Nanobody substitutions against a Jonquetella HicB-like antitoxin

The target is a HicB-like antitoxin domain-containing protein from Jonquetella: MIYLFTATFTKNDVSGYNARVPDLPGCITTGKDLSDAIDQMKDAMALWLVTAEDEGLEIPTPTPQSLLHCTPDTICSVLKADTVLYRSQTDTRATRKNVSLPL

The starting nanobody, numbered sequentially rather than by an antibody scheme: QVQLQESGGGLVQAGGSLRLSCAASGSSVTSHFMTWYRQAPGKQREWVATMYSRGITRYASSVEGRFTLSRDNAKNTVYLQMNSLKPEDTAVYYCNLVRGLGEYWGQGTQVTVSS

Predicted structure:
């Protein structure tokens, strides 16, 4: 499925970013820069959602970004996760999608 | 019911090491996201490290290279190995277990690093 959740990105004490998805408990990562933090958060968010789908766990309705506490030192951005795509890229047993795409 | 018990806190000199343990009962640590947070007096709770359900680990930049997560599935326990401890690592450390929207907290264990 396709999901949209707001992630928050805050500079850490070094040169990277701490990131979390407020609506998804424990969905937390870091990145060396903002681009890396966005990539790492997309992966962590997809992993969270795939786990919830596989185990039949509740997935919350996304909180609108306007209702989240985004401090001046925090970047808030909507991220997309595609659990079908994530499974096809990470599931080594079921699909043989290790064979390269036709294109 | 899910219960978490932290242990391994205490007083240690700067540069020393401690290993915190978080033992879970009522749920498997392998099916959850296991997170350590810490909170110093008068400060906001700070994320320290997370072990994802597939064993991937992530660390806050302030502890990366010094702290290491590990897991013993037979004992249903997650460990936080803390090396090269600094006075600024002084806090109550909380274990957190998340499965979907289910979230569980331990009581916390005090870590004090003397200079």
């Amino acid at each position: 499925m396709i999901y949209l959740f707001t992630a928050t990105f805050t500079k850490n004490d070094v040169s990277g970013y701490n990131a979390r998805v407020p609506d998804l408990p424990g969905c937390i990562t870091t990145g060396k820069d903002l681009s890396d933090a966005i990539d790492q958060m997309k992966d962590a968010m997809a992993l969270w959602l795939v786990t919830a789908e596989d185990e039949g766990l509740e997935i919350p309705t996304p909180t609108p970004q306007s209702l989240l506490h985004c401090t001046p030192d925090t970047i808030c951005s909507v991220l997309k996760a595609d659990t079908v795509l994530y499974r096809s890229q990470t599931d080594t047993r079921a699909t043989r999608k290790n064979v390269s795409l036709p294109l | 019911q899910v219960q978490l018990q932290e242990s391994g806190g205490g007083l240690v000199q700067a540069g020393g090491s401690l290993r915190l343990s978080c033992a879970a009962s009522g749920s498997s640590v392998t099916s959850h996201f296991m997170t350590w947070y810490r909170q110093a007096p008068g400060k906001q709770r700070e994320w320290v490290a997370t072990m994802y359900s597939r064993g991937i680990t992530r660390y806050a930049s302030s502890v990366e290279g010094r702290f290491t997560l590990s897991r013993d599935n037979a004992k249903n326990t997650v460990y936080l190995q803390m090396n090269s401890l600094k006075p600024e690592d002084t806090a109550v450390y909380y274990c957190n277990l998340v499965r979907g929207l289910g979230e569980y907290w331990g009581q916390g264990t005090q870590v004090t690093v003397s200079s």

All structures and binding outcomes here are computed predictions, with no experiment behind them.

Step 1. The first substitution is histidine 32 to leucine, in the binder's CDR1, where His32 makes no steady contact with the target. The likely effect is that binding gets neither stronger nor weaker. Leucine finds no partner either, so there seems little to gain or lose in this pose. The starting design remains the running best.

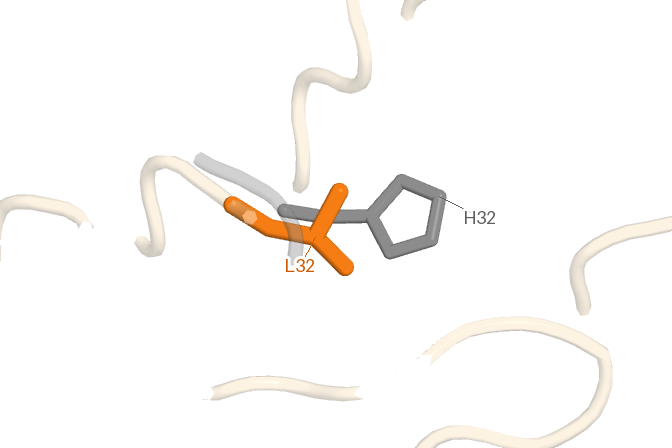
Histidine 32 to leucine, old side chain gray and new orange, with no target residue (blue in close-ups) near enough to draw. The close-ups each come from a single predicted structure, whose polar contacts are dashed; the text counts only contacts that most of the models share.

Step 2. Tyrosine 59 to asparagine changes a CDR2 residue that only grazes the target's Thr30. Compared with the running best, it produces equivalent predicted binding. Asparagine grazes the same threonine, suggesting that the ring adds little, and the substitution is not kept.

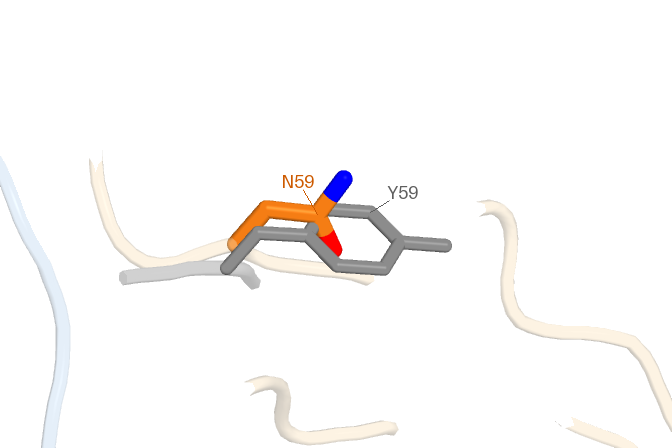
Tyrosine 59 to asparagine, with no target residue near enough to draw.

Step 3. Valine 98 to glutamate and glycine 100 to isoleucine come together in CDR3. Val98 rests against the target's Pro25, while Gly100 skims Pro25, Trp48 and Leu57. If the binder takes on both, its predicted engagement is severely impaired. No reliable pose emerges, and the pair is dropped. A charge against proline or a branched side chain in tight quarters could each be responsible.

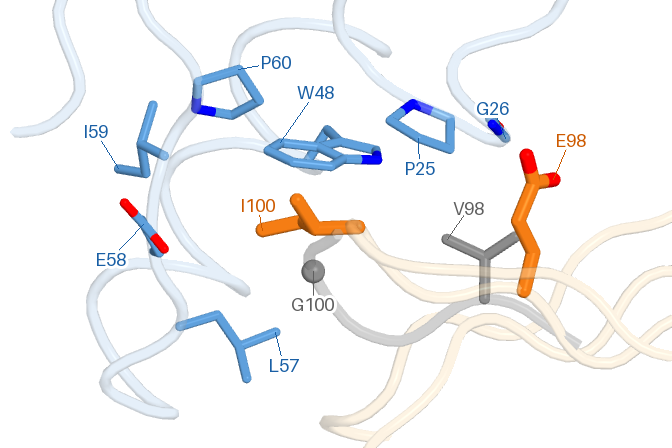
Valine 98 to glutamate and glycine 100 to isoleucine, with target residues including Pro25, Trp48 and Leu57.

Step 4. Threonine 30 to serine in CDR1 is paired with isoleucine 56 to threonine in CDR2. The binder's Thr30 has no steady contact, and Ile56 brushes the target's Leu47. This variant is predicted to bind more tightly and becomes the running best. Neither new residue holds the target, but the binder's Ser53 now packs against and hydrogen-bonds to the target's Thr51, while its Arg54 comes near the like-charged target Arg87. The benefit is probably indirect, perhaps a resettling of CDR2, and cannot be assigned to either substitution.

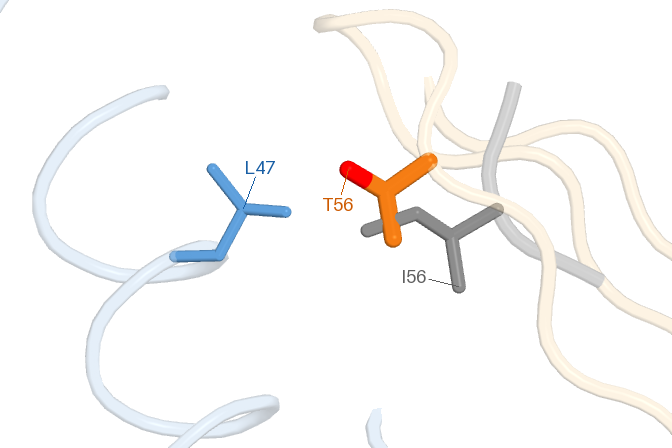
Isoleucine 56 to threonine beside the target's Leu47.

Step 5. Arginine 99 to tryptophan replaces a CDR3 residue lying against the target's Leu57. The model suggests that this leaves affinity far lower than before. Tryptophan contacts Glu55 as well as Leu57, but the pose shifts. Despite small gains elsewhere, the binder's Trp47, Tyr52 and Ser53 lose their packing with the target's Ile28, Ala44 and Thr51, respectively. A rigid ring probably fits less easily than flexible arginine, whose charge also suits the nearby glutamate. Arg99 stays.

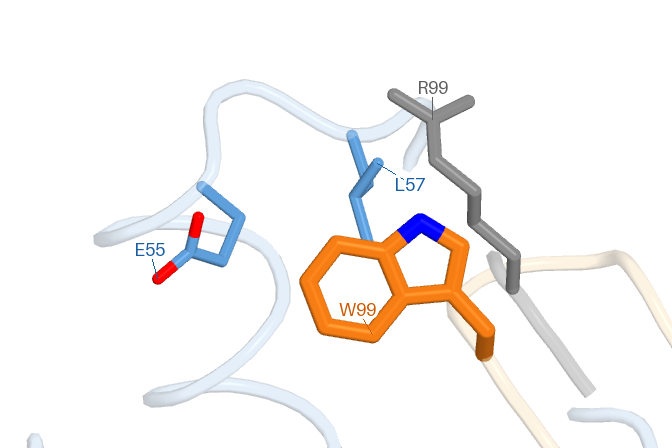
Arginine 99 to tryptophan with the target's Glu55 and Leu57.

Step 6. Serine 31 to glycine in CDR1 accompanies leucine 101 to glutamine in CDR3. Ser31 lightly touches the target's Thr51 and Glu55, whereas Leu101 nestles against Pro25, Glu58 and Pro60. Judged against the running best, the variant's modelled hold is much looser. It has no dependable pose and is discarded. Putting a polar amide between two prolines is the more obvious suspect, though glycine could also loosen CDR1.

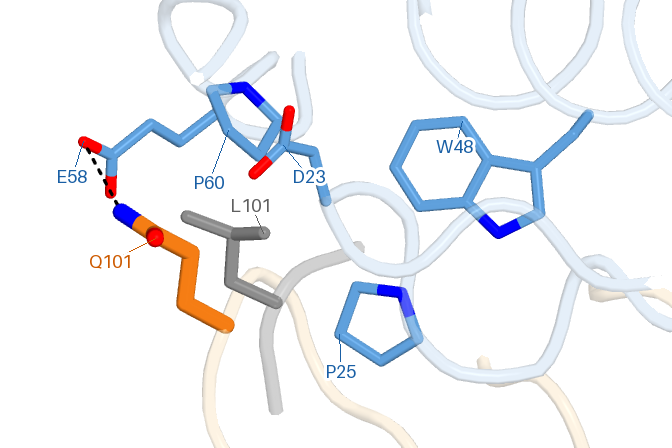
Leucine 101 to glutamine, with target residues including Pro25, Glu58 and Pro60.

Step 7. Glutamate 103 to tryptophan enlarges a CDR3 residue just within reach of the target's Pro25. The likely effect is that binding gets much weaker, so Glu103 stays. Tryptophan does pack against Pro25, and the binder's Arg58 gains a hydrogen bond and packing with the target's Thr29, while Arg54 loses a hydrogen bond to the target's Thr90. These contacts do not explain so large a drop.

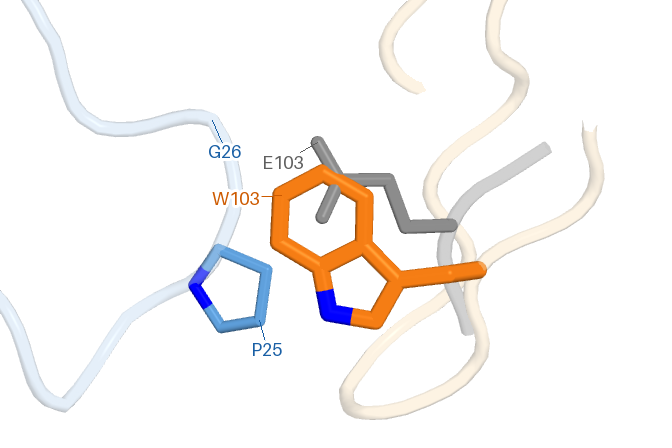
Glutamate 103 to tryptophan near the target's Pro25 and Gly26.

Step 8. Tyrosine 52 to leucine alters a CDR2 residue that hydrogen-bonds to the backbone of the target's Ile28 and lies against Ala44 and Leu47. Compared with the running best, it produces looser predicted binding. Leucine keeps both nonpolar contacts but cannot make the hydrogen bond, which probably helps anchor this pose. Tyr52 is retained.

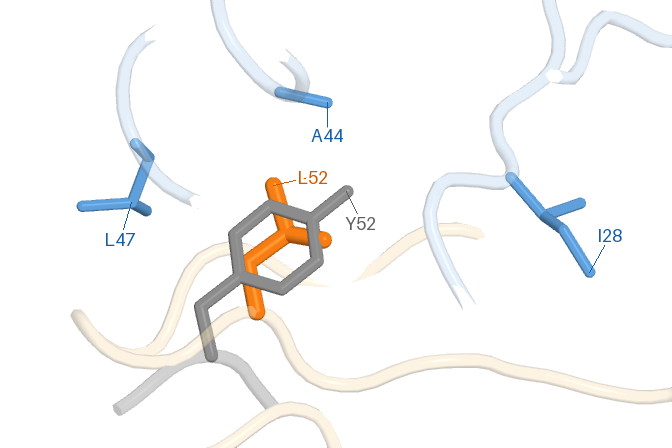
Tyrosine 52 to leucine with the target's Ile28, Ala44 and Leu47.

Step 9. Arginine 58 to serine shortens a CDR2 side chain that hydrogen-bonds to the target's Gln40 and forms a salt bridge with Asp43. If the binder takes this on, its engagement will likely be impaired. Serine bonds instead to the target's Thr29 and the backbone of its Thr30, and the binder's Ser53 loses its packing with Thr51. Those bonds apparently cannot replace a long, charged reach to the helix, so Arg58 stays.

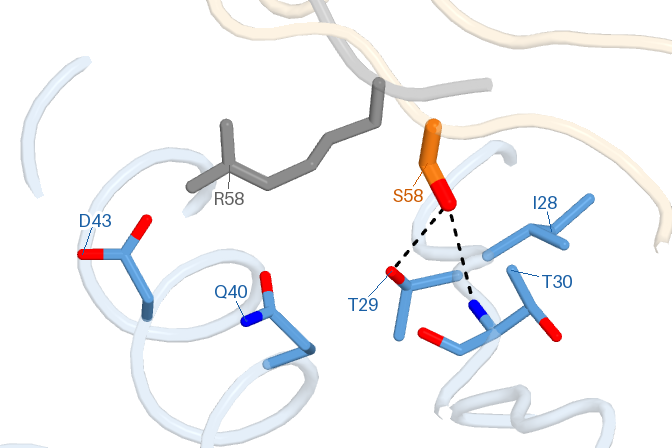
Arginine 58 to serine, with target residues including Thr29, Thr30, Gln40 and Asp43.

Step 10. Histidine 32 to leucine is combined with tyrosine 52 to phenylalanine. His32 now grazes the target's Glu55, and Tyr52 has its backbone bond to Ile28 and contacts with Ala44 and Leu47. In the prediction, this variant may well bind less tightly than the running best, and it is set aside. Leu32 has no steady partner, and Phe52 keeps only Leu47. The pose shifts, giving the binder's Thr56 and Arg58 new contacts but parting its Phe33 from Leu47 and Ser53 from Thr51. Steps 1 and 8 point toward the missing hydroxyl without isolating it.

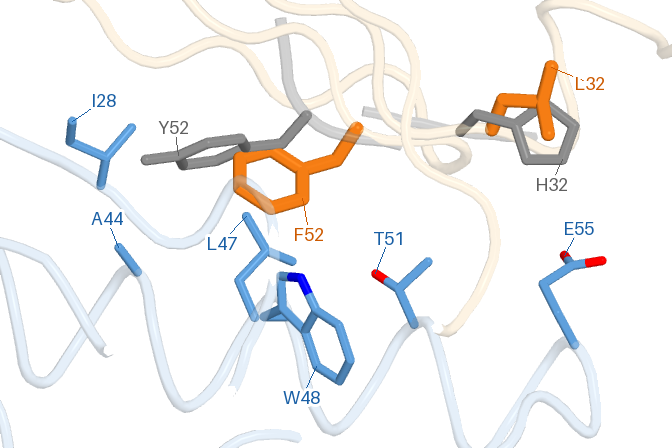
Histidine 32 to leucine and tyrosine 52 to phenylalanine, with target residues including Ile28, Ala44, Leu47 and Glu55.

Step 11. Glycine 100 to serine adds a small side chain where CDR3 skims the target's Pro25, Trp48 and Leu57. The model suggests that this leaves affinity lower than before. Serine brushes only Leu57, and the binder's Ser53 and Arg54 lose their grip on the target's Thr51 and Thr90. The loop may need glycine's small size or backbone freedom, which would also fit step 3. Gly100 stays.

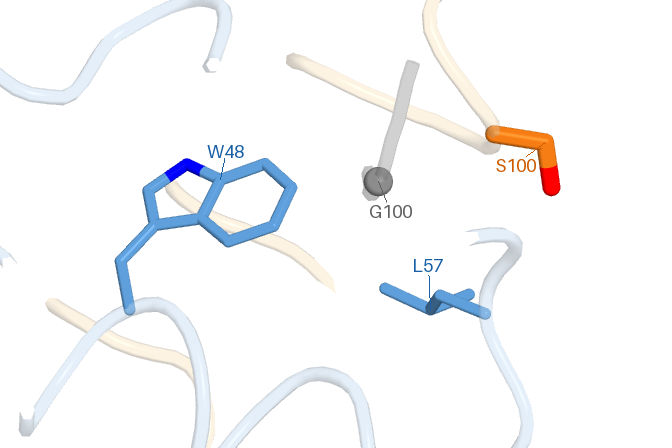
Glycine 100 to serine near the target's Trp48 and Leu57.

Step 12. Serine 53 to alanine removes a CDR2 hydroxyl from a residue that packs against and hydrogen-bonds to the target's Thr51. Judged against the running best, the variant's predicted hold is looser. Alanine contacts Leu47 instead, and the binder's Arg54 loses its bond to the target's Thr90. The hydroxyl probably steadies CDR2 in this pose, and Ser53 is kept.

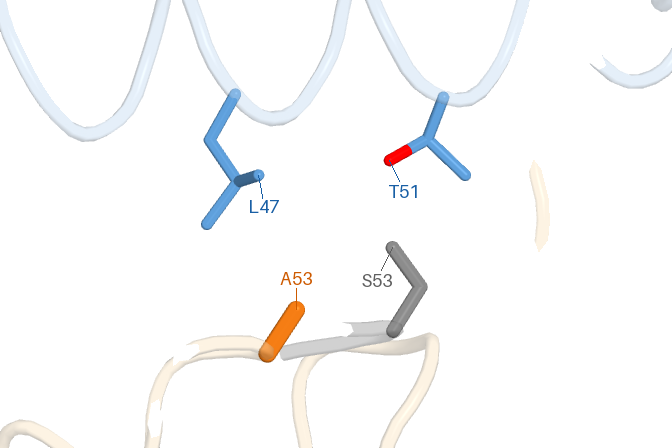
Serine 53 to alanine with the target's Leu47 and Thr51.

Step 13. Phenylalanine 33 to leucine trims a CDR1 residue that sits against the target's Leu47 and Trp48. The likely effect is that binding gets much stronger, making this the running best. Leucine contacts the target's Gly26, and the pose shifts. The binder's His32 now hydrogen-bonds to the backbone of Trp48 and packs against Trp48, Thr51, Ala52 and Leu57. Removing the ring seems to let CDR1 settle onto the target helix. That apparently outweighs the loss of Tyr52's contacts with the target's Ile28 and Ala44, and of Ser53's bond to Thr51.

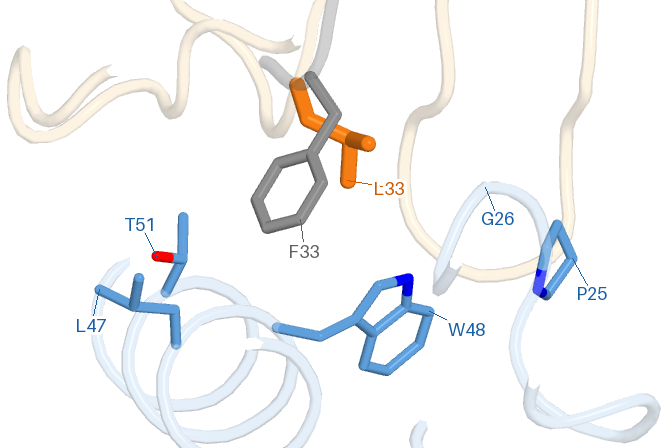
Phenylalanine 33 to leucine, with target residues including Gly26, Leu47 and Trp48.

Step 14. Histidine 32 to leucine and tyrosine 52 to phenylalanine are now made in this background, where His32 holds the target's Trp48 and its neighbors and Tyr52 contacts Leu47. Compared with the running best, the pair produces far looser predicted binding and is dropped. Phe52 touches both Leu47 and Trp48, and the backbone of the binder's Ser61 bonds to the target's Thr30, but Leu32 has no steady contact. Losing the histidine is the likelier cause, since Tyr52 had already given up its backbone bond.

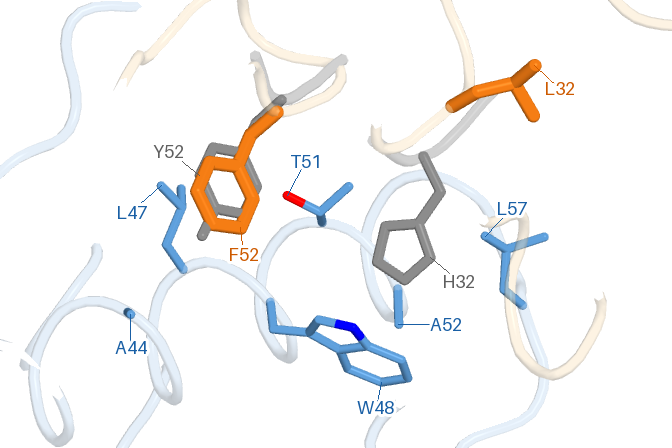
Histidine 32 to leucine and tyrosine 52 to phenylalanine, with target residues including Leu47, Trp48, Thr51 and Leu57.

Step 15. Arginine 99 to asparagine and glycine 100 to valine change adjacent CDR3 residues. Arg99 leans on the target's Leu57, and Gly100 passes close to Pro25, Trp48, Leu57 and Glu58. If the binder takes on both, its engagement will likely be greatly impaired. The model cannot place the variant with confidence, and neither substitution is kept. Their effects cannot be separated, but crowding at position 100 would agree with steps 3 and 11.

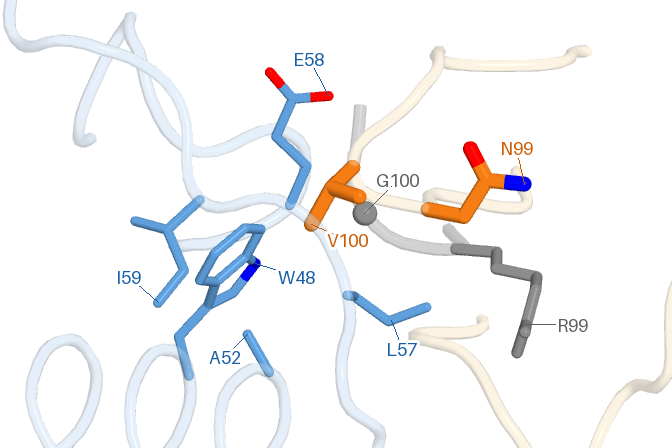
Arginine 99 to asparagine and glycine 100 to valine, with target residues including Trp48, Leu57 and Glu58.

Step 16. Histidine 32 to leucine is made singly, removing the residue that bonds to the backbone of the target's Trp48 and packs among Trp48, Thr51, Ala52 and Leu57. Taken alone, this variant is predicted to bind far less tightly than the running best. It yields no trustworthy pose, and His32 stays. Leucine offers neither a flat ring nor a hydrogen-bonding group. The substitution was neutral in step 1, presumably because His32 had not yet engaged the target.

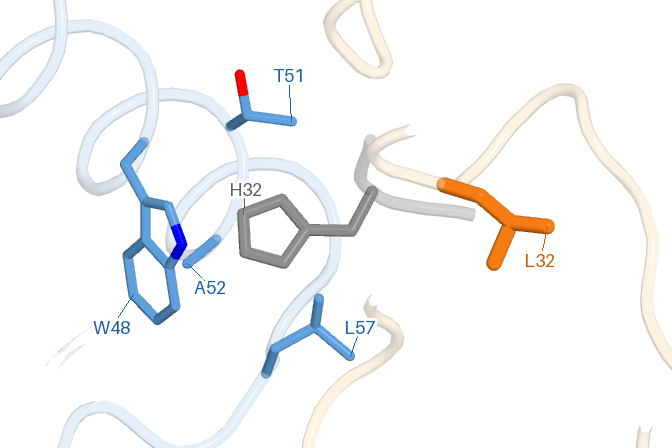
Histidine 32 to leucine, laid onto the earlier design's pose, with the target's Trp48, Thr51, Ala52 and Leu57.

The best design overall comes from step 13 and carries threonine 30 to serine, phenylalanine 33 to leucine and isoleucine 56 to threonine. Its interface is confidently modelled, and it is predicted to bind far better than the start: QVQLQESGGGLVQAGGSLRLSCAASGSSVSSHLMTWYRQAPGKQREWVATMYSRGTTRYASSVEGRFTLSRDNAKNTVYLQMNSLKPEDTAVYYCNLVRGLGEYWGQGTQVTVSS

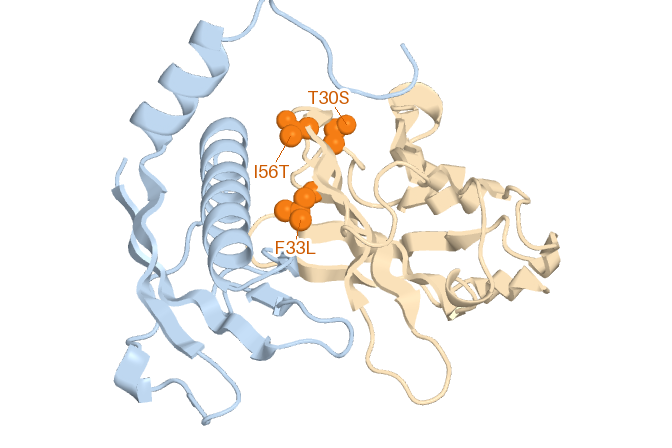
The final complex, target pale blue and binder pale orange, with side chains that differ from the start as orange spheres.

Against this target, the predictions favor leucine over phenylalanine at binder position 33, together with a histidine at 32 that can pack and hydrogen-bond at the target's Trp48. In CDR2 they favor a long, positive Arg58 reaching the target's Gln40 and Asp43. Tyr52 and Ser53 are preferred too, although their hydrogen bonds belong to the earlier pose. The final model also sets the binder's Tyr52 and Thr56 against Leu47, pairs its Arg54 with the target's Asp54, and lays the framework aromatics Tyr37 and Trp47 on the strand around the target's Ile28.

In CDR3, the predictions favor a flexible Arg99 against the target's Leu57, glycine at 100 and, on the evidence of paired substitutions only, nonpolar Val98 and Leu101 at the target's Pro25. They disfavor tryptophan at 99 or 103, even where it adds local contact, and every side chain tried at 100. They also warn against assuming that a dispensable position stays dispensable once the pose has moved.